# Tuning a minibinder against a heavy metal-responsive regulator

Our target is a heavy metal-responsive transcriptional regulator from Cyanophyceae, possibly just one domain of it.

Target sequence: MKIGELSSKSQVPIKTIRYYEEIGLLPVPERTEGHFRLFPSETIERLLFIKRLQMLGLSLQEVKECLAVFDRGELPCAELRVKLERHIKATDLQIQELTALRQQLYDTLQNWDENPQPQANIICPNLQI

Starting binder: GRFSAAERRELERRLARRELAILRVDHRRYYQALQQRLFESDDDDDDDDDEDMQRLRAFFRYYERRFERFERLAQ

The predicted pose of the binder on its target:
Amino acid sequence: MKIGELSSKSQVPIKTIRYYEEIGLLPVPERTEGHFRLFPSETIERLLFIKRLQMLGLSLQEVKECLAVFDRGELPCAELRVKLERHIKATDLQIQELTALRQQLYDTLQNWDENPQPQANIICPNLQI
Amino acid sequence: GRFSAAERRELERRLARRELAILRVDHRRYYQALQQRLFESDDDDDDDDDEDMQRLRAFFRYYERRFERFERLAQ
């Protein structure tokens, strides 16, 4: 199928499809006499897979590794599961760190004095241990 | 205590994993914005290095280099 139909059916922009071809994520399309790219129909599912993983925050290199497993005739599910589990764990740590910071910010402002008095050798009287 | 070489390397791995988590969130956010922009642009019959293709290449090059760096440090 031509790239315009592929874009419409996958909901991936034409320029993004061209970039994925450029970097070797897609099967090499056949060329017609007119030099038009003809992609196999299975390219739709491949684009949807790339898009889904990108939306989950995986890098293109991680996507490429999963596709390499598939291209060897194997299911990429086990390798993908490992990548997703790592991402969840890292995300959980970030949530914990941000939650702790947010609480510290709230605690810092809880007794904020709107009319602070200067104190010798103190830069901000409201920001003390 | 001073940090040993092994302790400094382990700290480096932890910091790299933290940077990767931040990078994934940013990459996902800007990937979505760029995809939406590329759909909203009209036809792009001109294949030669238009601004949107250059922007797309720059976007992925930026993130892929940083992913590669921090993945290596996280090992």

Every structure and effect here is computed, not measured, with outcomes drawn from comparing predicted interfaces.

## 1. R28F + F60L

We begin with R28F + F60L, which the calculation strongly disfavors. In the binder's first helix, F28 still touches target M55 but loses arginine's hydrogen bond to its backbone. In the second helix, leucine reaches only target Y19, where phenylalanine also covered Y20 and L60. Either loss could matter, and the starting design remains our template.

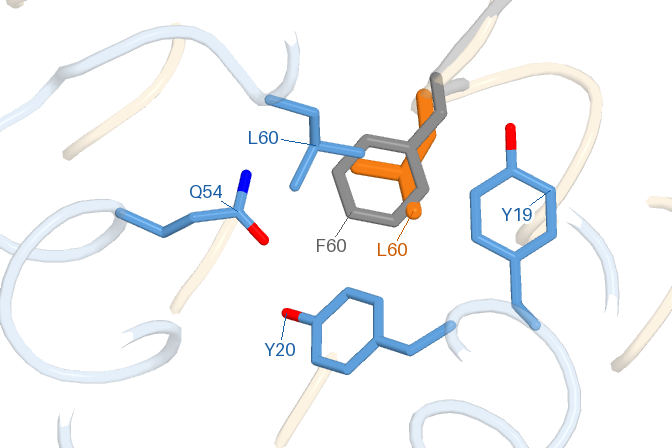
F60L, old side chain in gray and new in orange, with target Y19, Y20, Q54 and L60 in blue. Each close-up shows one of several predicted models, with close polar atoms joined by dashes; only those that persist from model to model count as bonds in the text.

## 2. R18I + F60A

R18I + F60A is far less likely to bind, by the model, which cannot place it reliably. Isoleucine cannot keep the binder's salt bridge to target E97, and alanine is presumably too small to replace the ring at position 60.

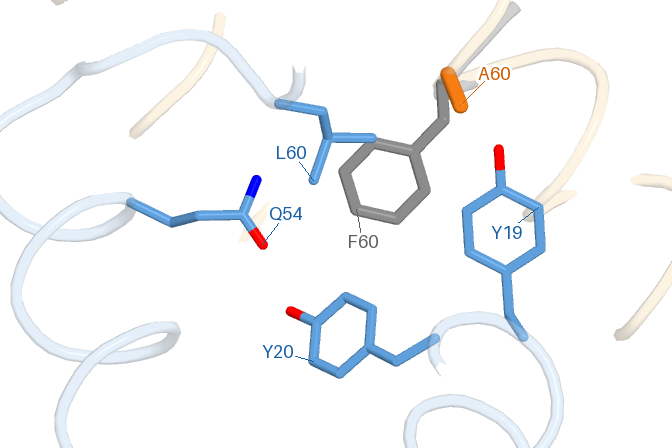
F60A beside target Y19, Y20, Q54 and L60.

## 3. R18H + Q35T + F39W + D47E

This set underperforms in silico. Histidine trades the salt bridge to target E97 for a hydrogen bond, and the shorter threonine loses target T16. Binder W39 keeps the old contacts, while E47 adds a backbone hydrogen bond with target R18. The weakened polar links may explain the decline.

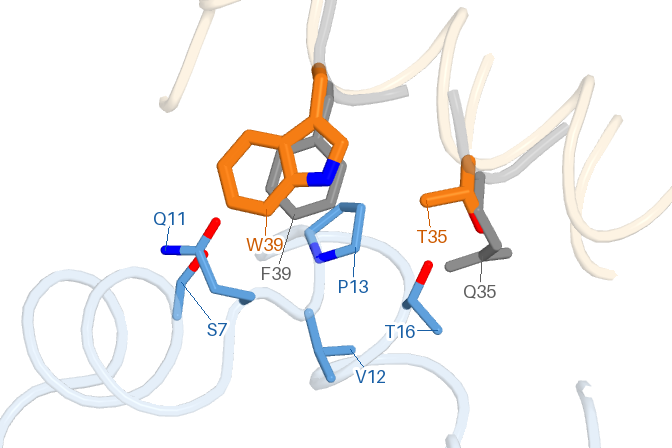
F39W and Q35T with target Q11, V12, P13 and T16.

## 4. A21I + D50E + E64P + E71F

Here we get a much poorer predicted binder, in a shifted pose. Binder I21 and F71 find new contacts, around target L98 and L93 respectively, but E50 loses the salt bridge to target K15. Proline, which tends to disrupt helices, gives up glutamate's hydrogen bonds to the backbone of target L60 and Q61. Binder R24 also loses its polar links.

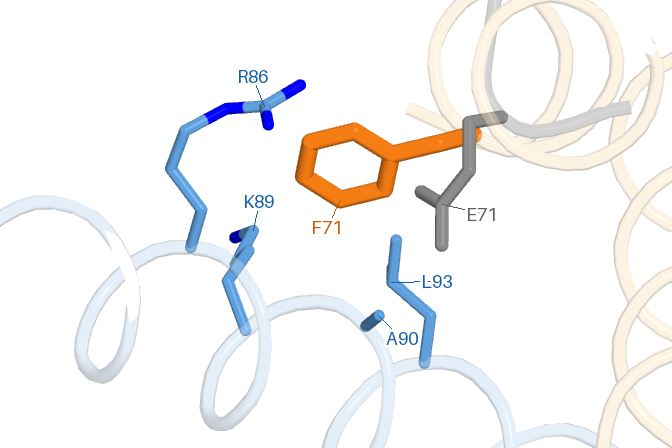
E71F near target R86, K89, A90 and L93, with the old binder laid onto the new pose.

## 5. R24L + Q32N + F67Y + E71R

The calculation disfavors these four. Leucine still lies against target G57 and H87, but cannot make arginine's hydrogen bond to the G57 backbone or its salt bridge to E62. Binder N32 hardly reaches target M55, and R71 sits near the like-charged target R86. Together these may outweigh the new hydrogen bonds from binder Y67 to target E62 and H87.

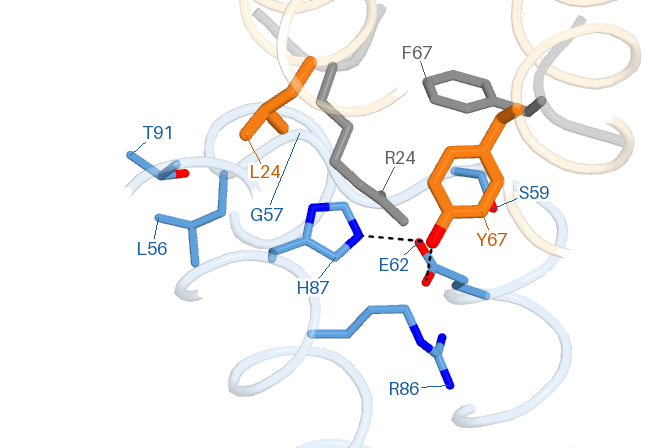
R24L and F67Y with target G57, S59, E62 and H87.

## 6. D43N + F60Y

D43N + F60Y is a better predicted binder and becomes the template. Binder position 43, in the loop, makes no lasting target contact before or after. Tyrosine keeps the ring's packing and adds hydrogen bonds to target Y20 and Q54, while binder Y31 loses its own bond to Y20. The hydroxyl seems to suit this partly polar patch, though we cannot separate the two mutations.

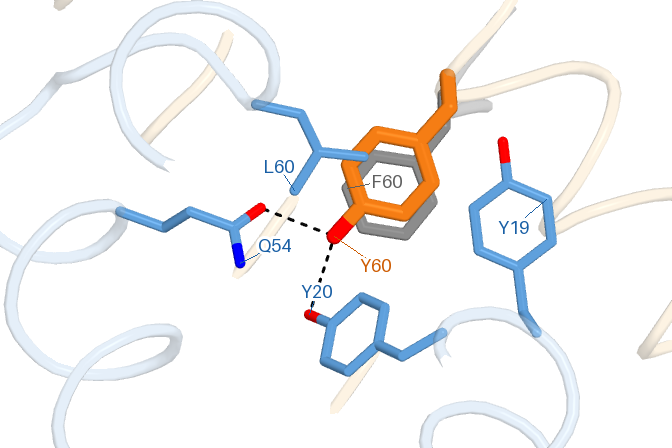
F60Y among target Y19, Y20, Q54 and L60.

## 7. A21F + F39Y + L56Y + E64Q

In silico, this set underperforms badly. Binder F21 gains contact with target T91, and Y56 a hydrogen bond to target T16. But Y39 slips off target V12 and P13, and Q64 no longer holds the backbone of target L60 and Q61. That backbone may prefer a charged acceptor.

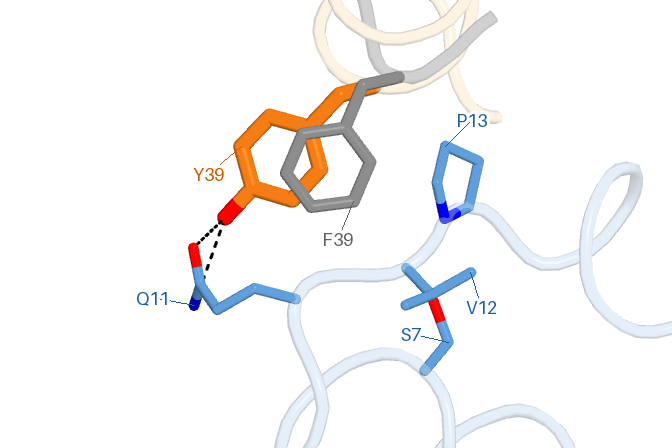
F39Y beside target Q11, V12 and P13.

## 8. R18K + Y31K

By the model, the double lysine variant is much less likely to bind, and has no dependable pose. Lysine preserves the charge that paired with target E97, so I suspect Y31K more: it removes a ring that rested on target Q54 and M55.

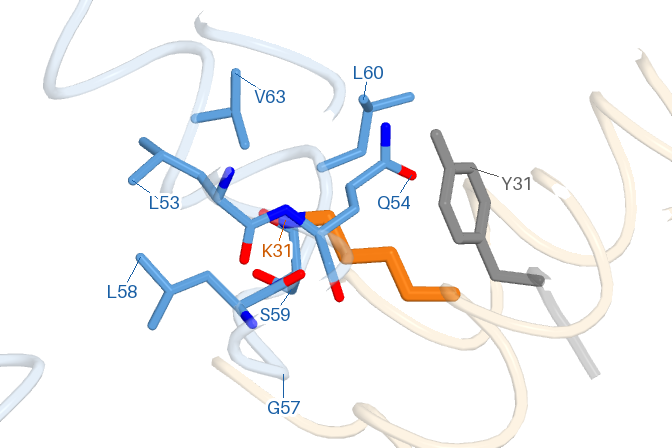
Y31K, laid onto the earlier design's pose, near target Q54, G57 and L60.

## 9. R24S + Q35F + F39I + L56H

These mutations are heavily disfavored by the calculation, leaving the binder's placement uncertain. In the template, the four positions hold target G57 and E62 at one end and the stretch from Q11 to Y19 at the other. Disturbing both regions may be too much.

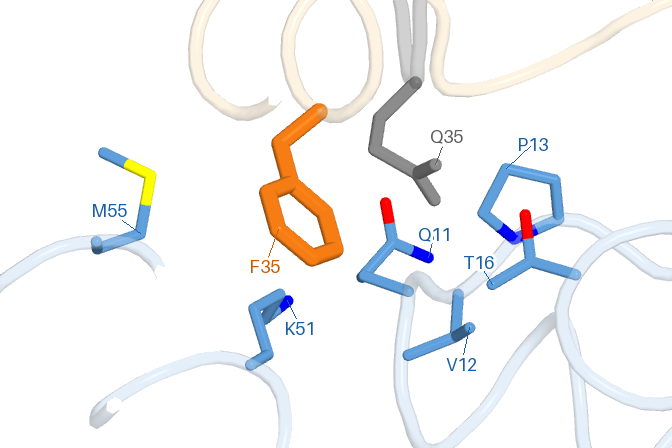
Q35F, laid onto the earlier design's pose, near target P13, T16 and M55.

## 10. H27E + F67I

H27E + F67I gives a far poorer predicted binder. The old rings leaned on target Q54 and S59 respectively, and neither replacement keeps a stable contact. Binder R24 also lets go of target G57 and E62, suggesting that these rings help seat it.

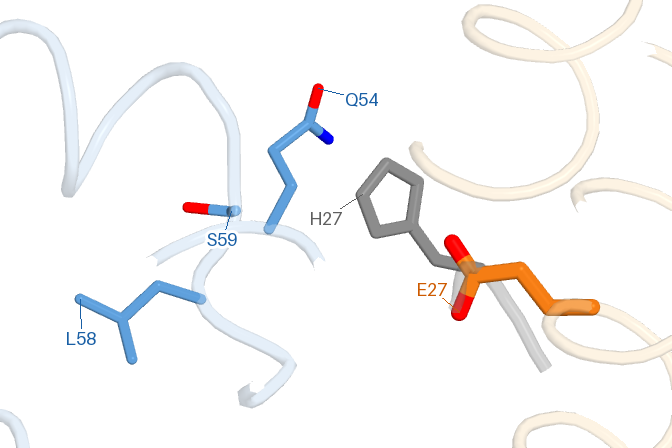
H27E near target Q54, L58 and S59.

## 11. A21P + R24H + Y31Q + D42F

This combination underperforms by a wide margin in silico, with no trustworthy pose to inspect. Proline may distort the first helix. The other mutations remove side chains that held target E62, M55 and I14, so we have several suspects.

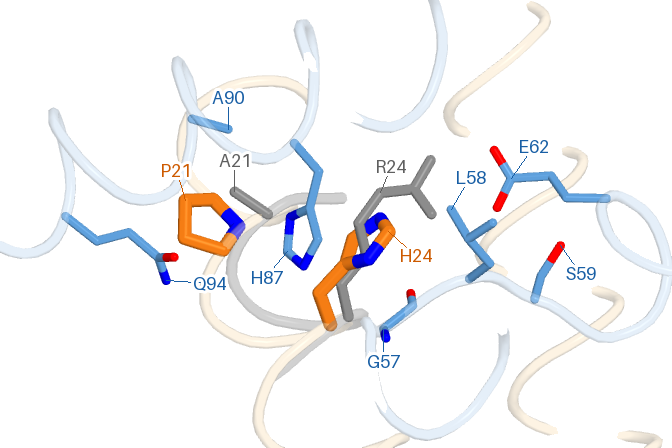
R24H and A21P, laid onto the earlier design's pose, near target G57, E62, H87 and Q94.

## 12. R18H + I22S + D42W + L56H

The model rates this variant far less likely to bind. Binder H18 again gives up the salt bridge to target E97. In the loop, tryptophan touches target I14 but loses P13 and aspartate's hydrogen bond to the I14 backbone, perhaps through its bulk. Binder H56 keeps leucine's partners, and S22 gains a hydrogen bond to target Q94.

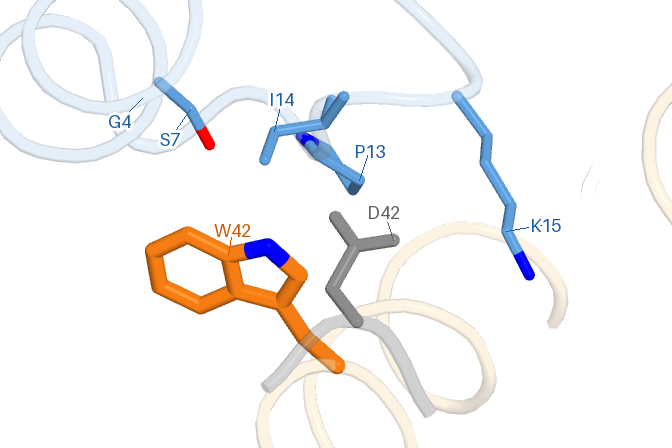
D42W beside target P13, I14 and K15.

## 13. D26Q + F39L + E40Q + Y60F

The calculation is essentially indifferent to this set, so we keep the template. Binder positions 26 and 40 stay off the interface, and L39 retains target Q11 and P13. Binder F60 loses tyrosine's hydrogen bonds, but H27 and Y31 now bond to target Q54 and Y20 instead. That may compensate, and it cautions us against giving the hydroxyl all the credit in step 6.

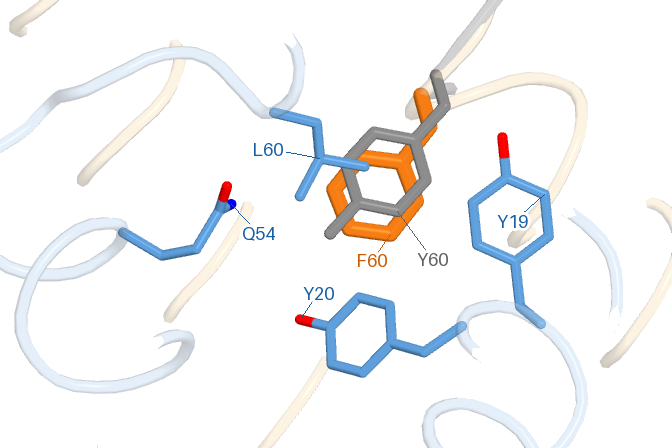
Y60F among target Y19, Y20, Q54 and L60.

## 14. H27F + R28S + D42N + E71R

These four outperform the template in silico, and we carry them all forward. Binder F27 covers target G57 as well as Q54, and S28 preserves the hydrogen bond to the target M55 backbone. Binder N42 keeps its hold on target I14 and adds a hydrogen bond to target S7.

E71R replaces a like-charge encounter with target E62 by salt bridges to E62 and E65, although target K83 is close. That is an appealing explanation, but the same mutation formed no such bridges in step 5, so context seems to matter.

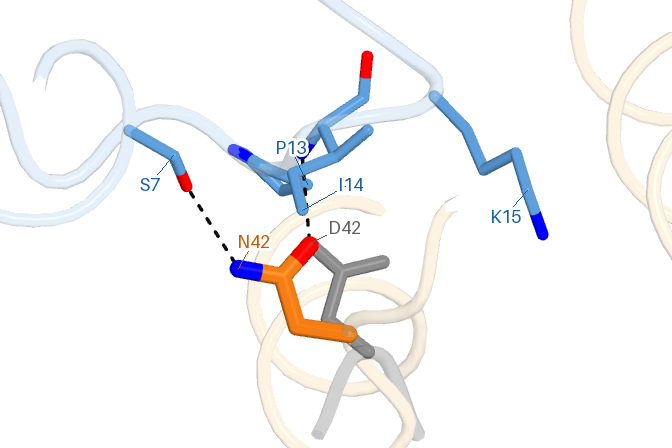
D42N with target S7, P13, I14 and K15.

## 15. R17M + D49N

R17M + D49N is about as likely to bind, by the model, and is not kept. Neither original residue held the target, and methionine only grazes target A90.

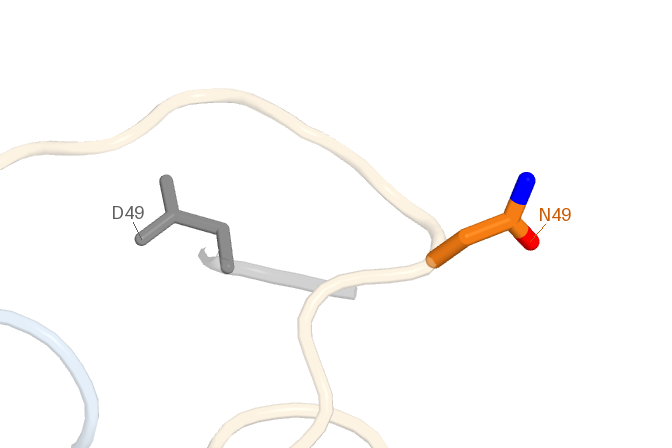
D49N, with the old binder laid onto the new pose and no target residue near enough to draw.

## 16. R24S + F39L

This pair makes a poorer predicted binder. Serine loses target G57, E62 and H87, leucine keeps only target P13, and binder R18 parts from target E97. Since F39L was tolerated in step 13, losing the long, charged arginine is the likelier cause.

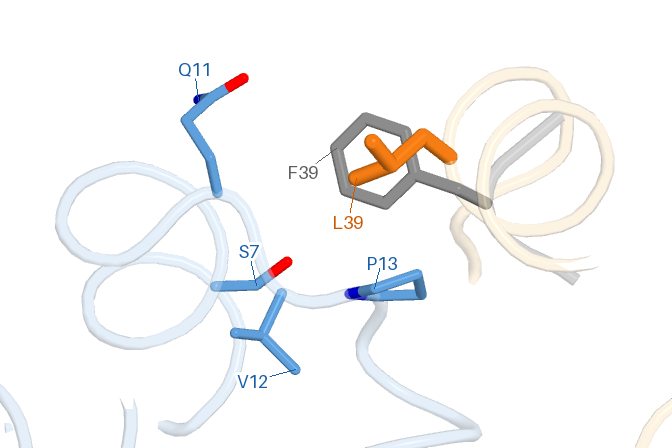
F39L beside target Q11, V12 and P13.

## 17. S28I + D44Y + R57L + E64L

The calculation sharply disfavors this set and finds no convincing pose. Each mutation removes a polar link: to the target's M55 backbone, R18, E22, and L60 and Q61 backbone, respectively. The more hydrophobic replacements are unlikely to satisfy those partners.

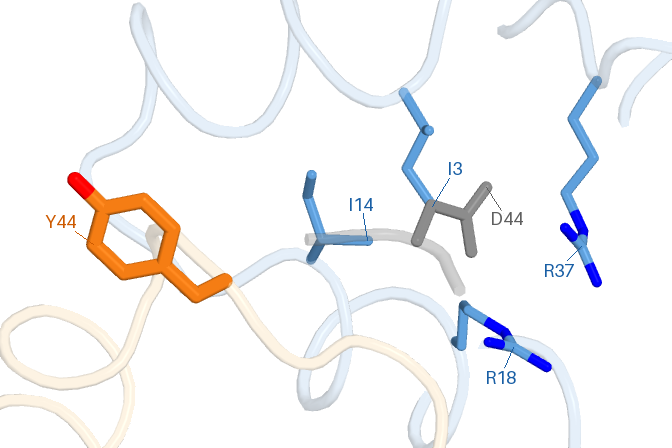
D44Y, laid onto the earlier design's pose, near target I3, I14, R18 and R37.

## 18. R17M + L56V

R17M + L56V performs on a par with the template in silico, so we leave it aside. Methionine again just brushes target A90. Valine keeps target Y19 and trades T16 for K15, suggesting that a smaller aliphatic side chain suffices.

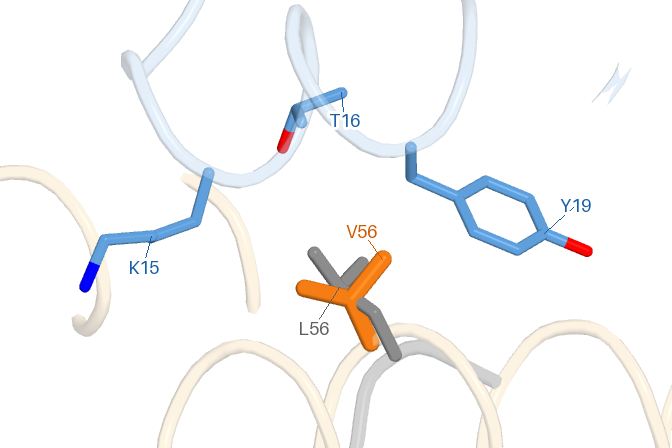
L56V with target K15, T16 and Y19.

## What this target wants

Our best design comes from step 14 and carries H27F + R28S + D42N + D43N + F60Y + E71R. Its interface is confidently modelled, and it is a better predicted binder than the start.

Final binder: GRFSAAERRELERRLARRELAILRVDFSRYYQALQQRLFESNNDDDDDDDEDMQRLRAFYRYYERRFERFRRLAQ

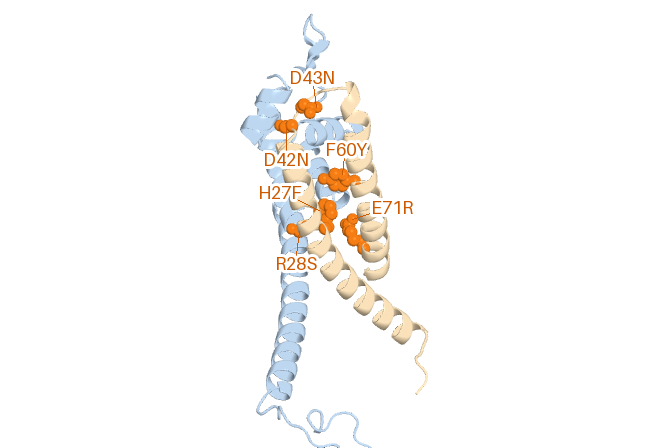
The final complex, target in pale blue and binder in pale orange, with changed side chains as orange spheres.

Most positions changed in company, so these lessons are inferences. The predictions favor an aromatic center: tyrosine or phenylalanine at binder position 60 against target Y19, Y20 and L60, with rings at 27, 31 and 67 along target Q54 to S59. Binder positions 39 and 56 suit hydrophobic side chains, with some latitude in size.

Around that center, they favor matched charges: binder arginines at 18, 24, 57 and 71 facing target E97, E62, E22 and the E62/E65 pair, respectively, and binder D44 facing target R18. They also favor hydrogen bonds to the target's backbone from binder R24, S28, N42 and E64, and to target T16 from binder Q35.

As for what to avoid, the model disfavors variants that shrink the ring at binder position 60, replace R24 or E64, put bulk at 42, or bring proline into the helices.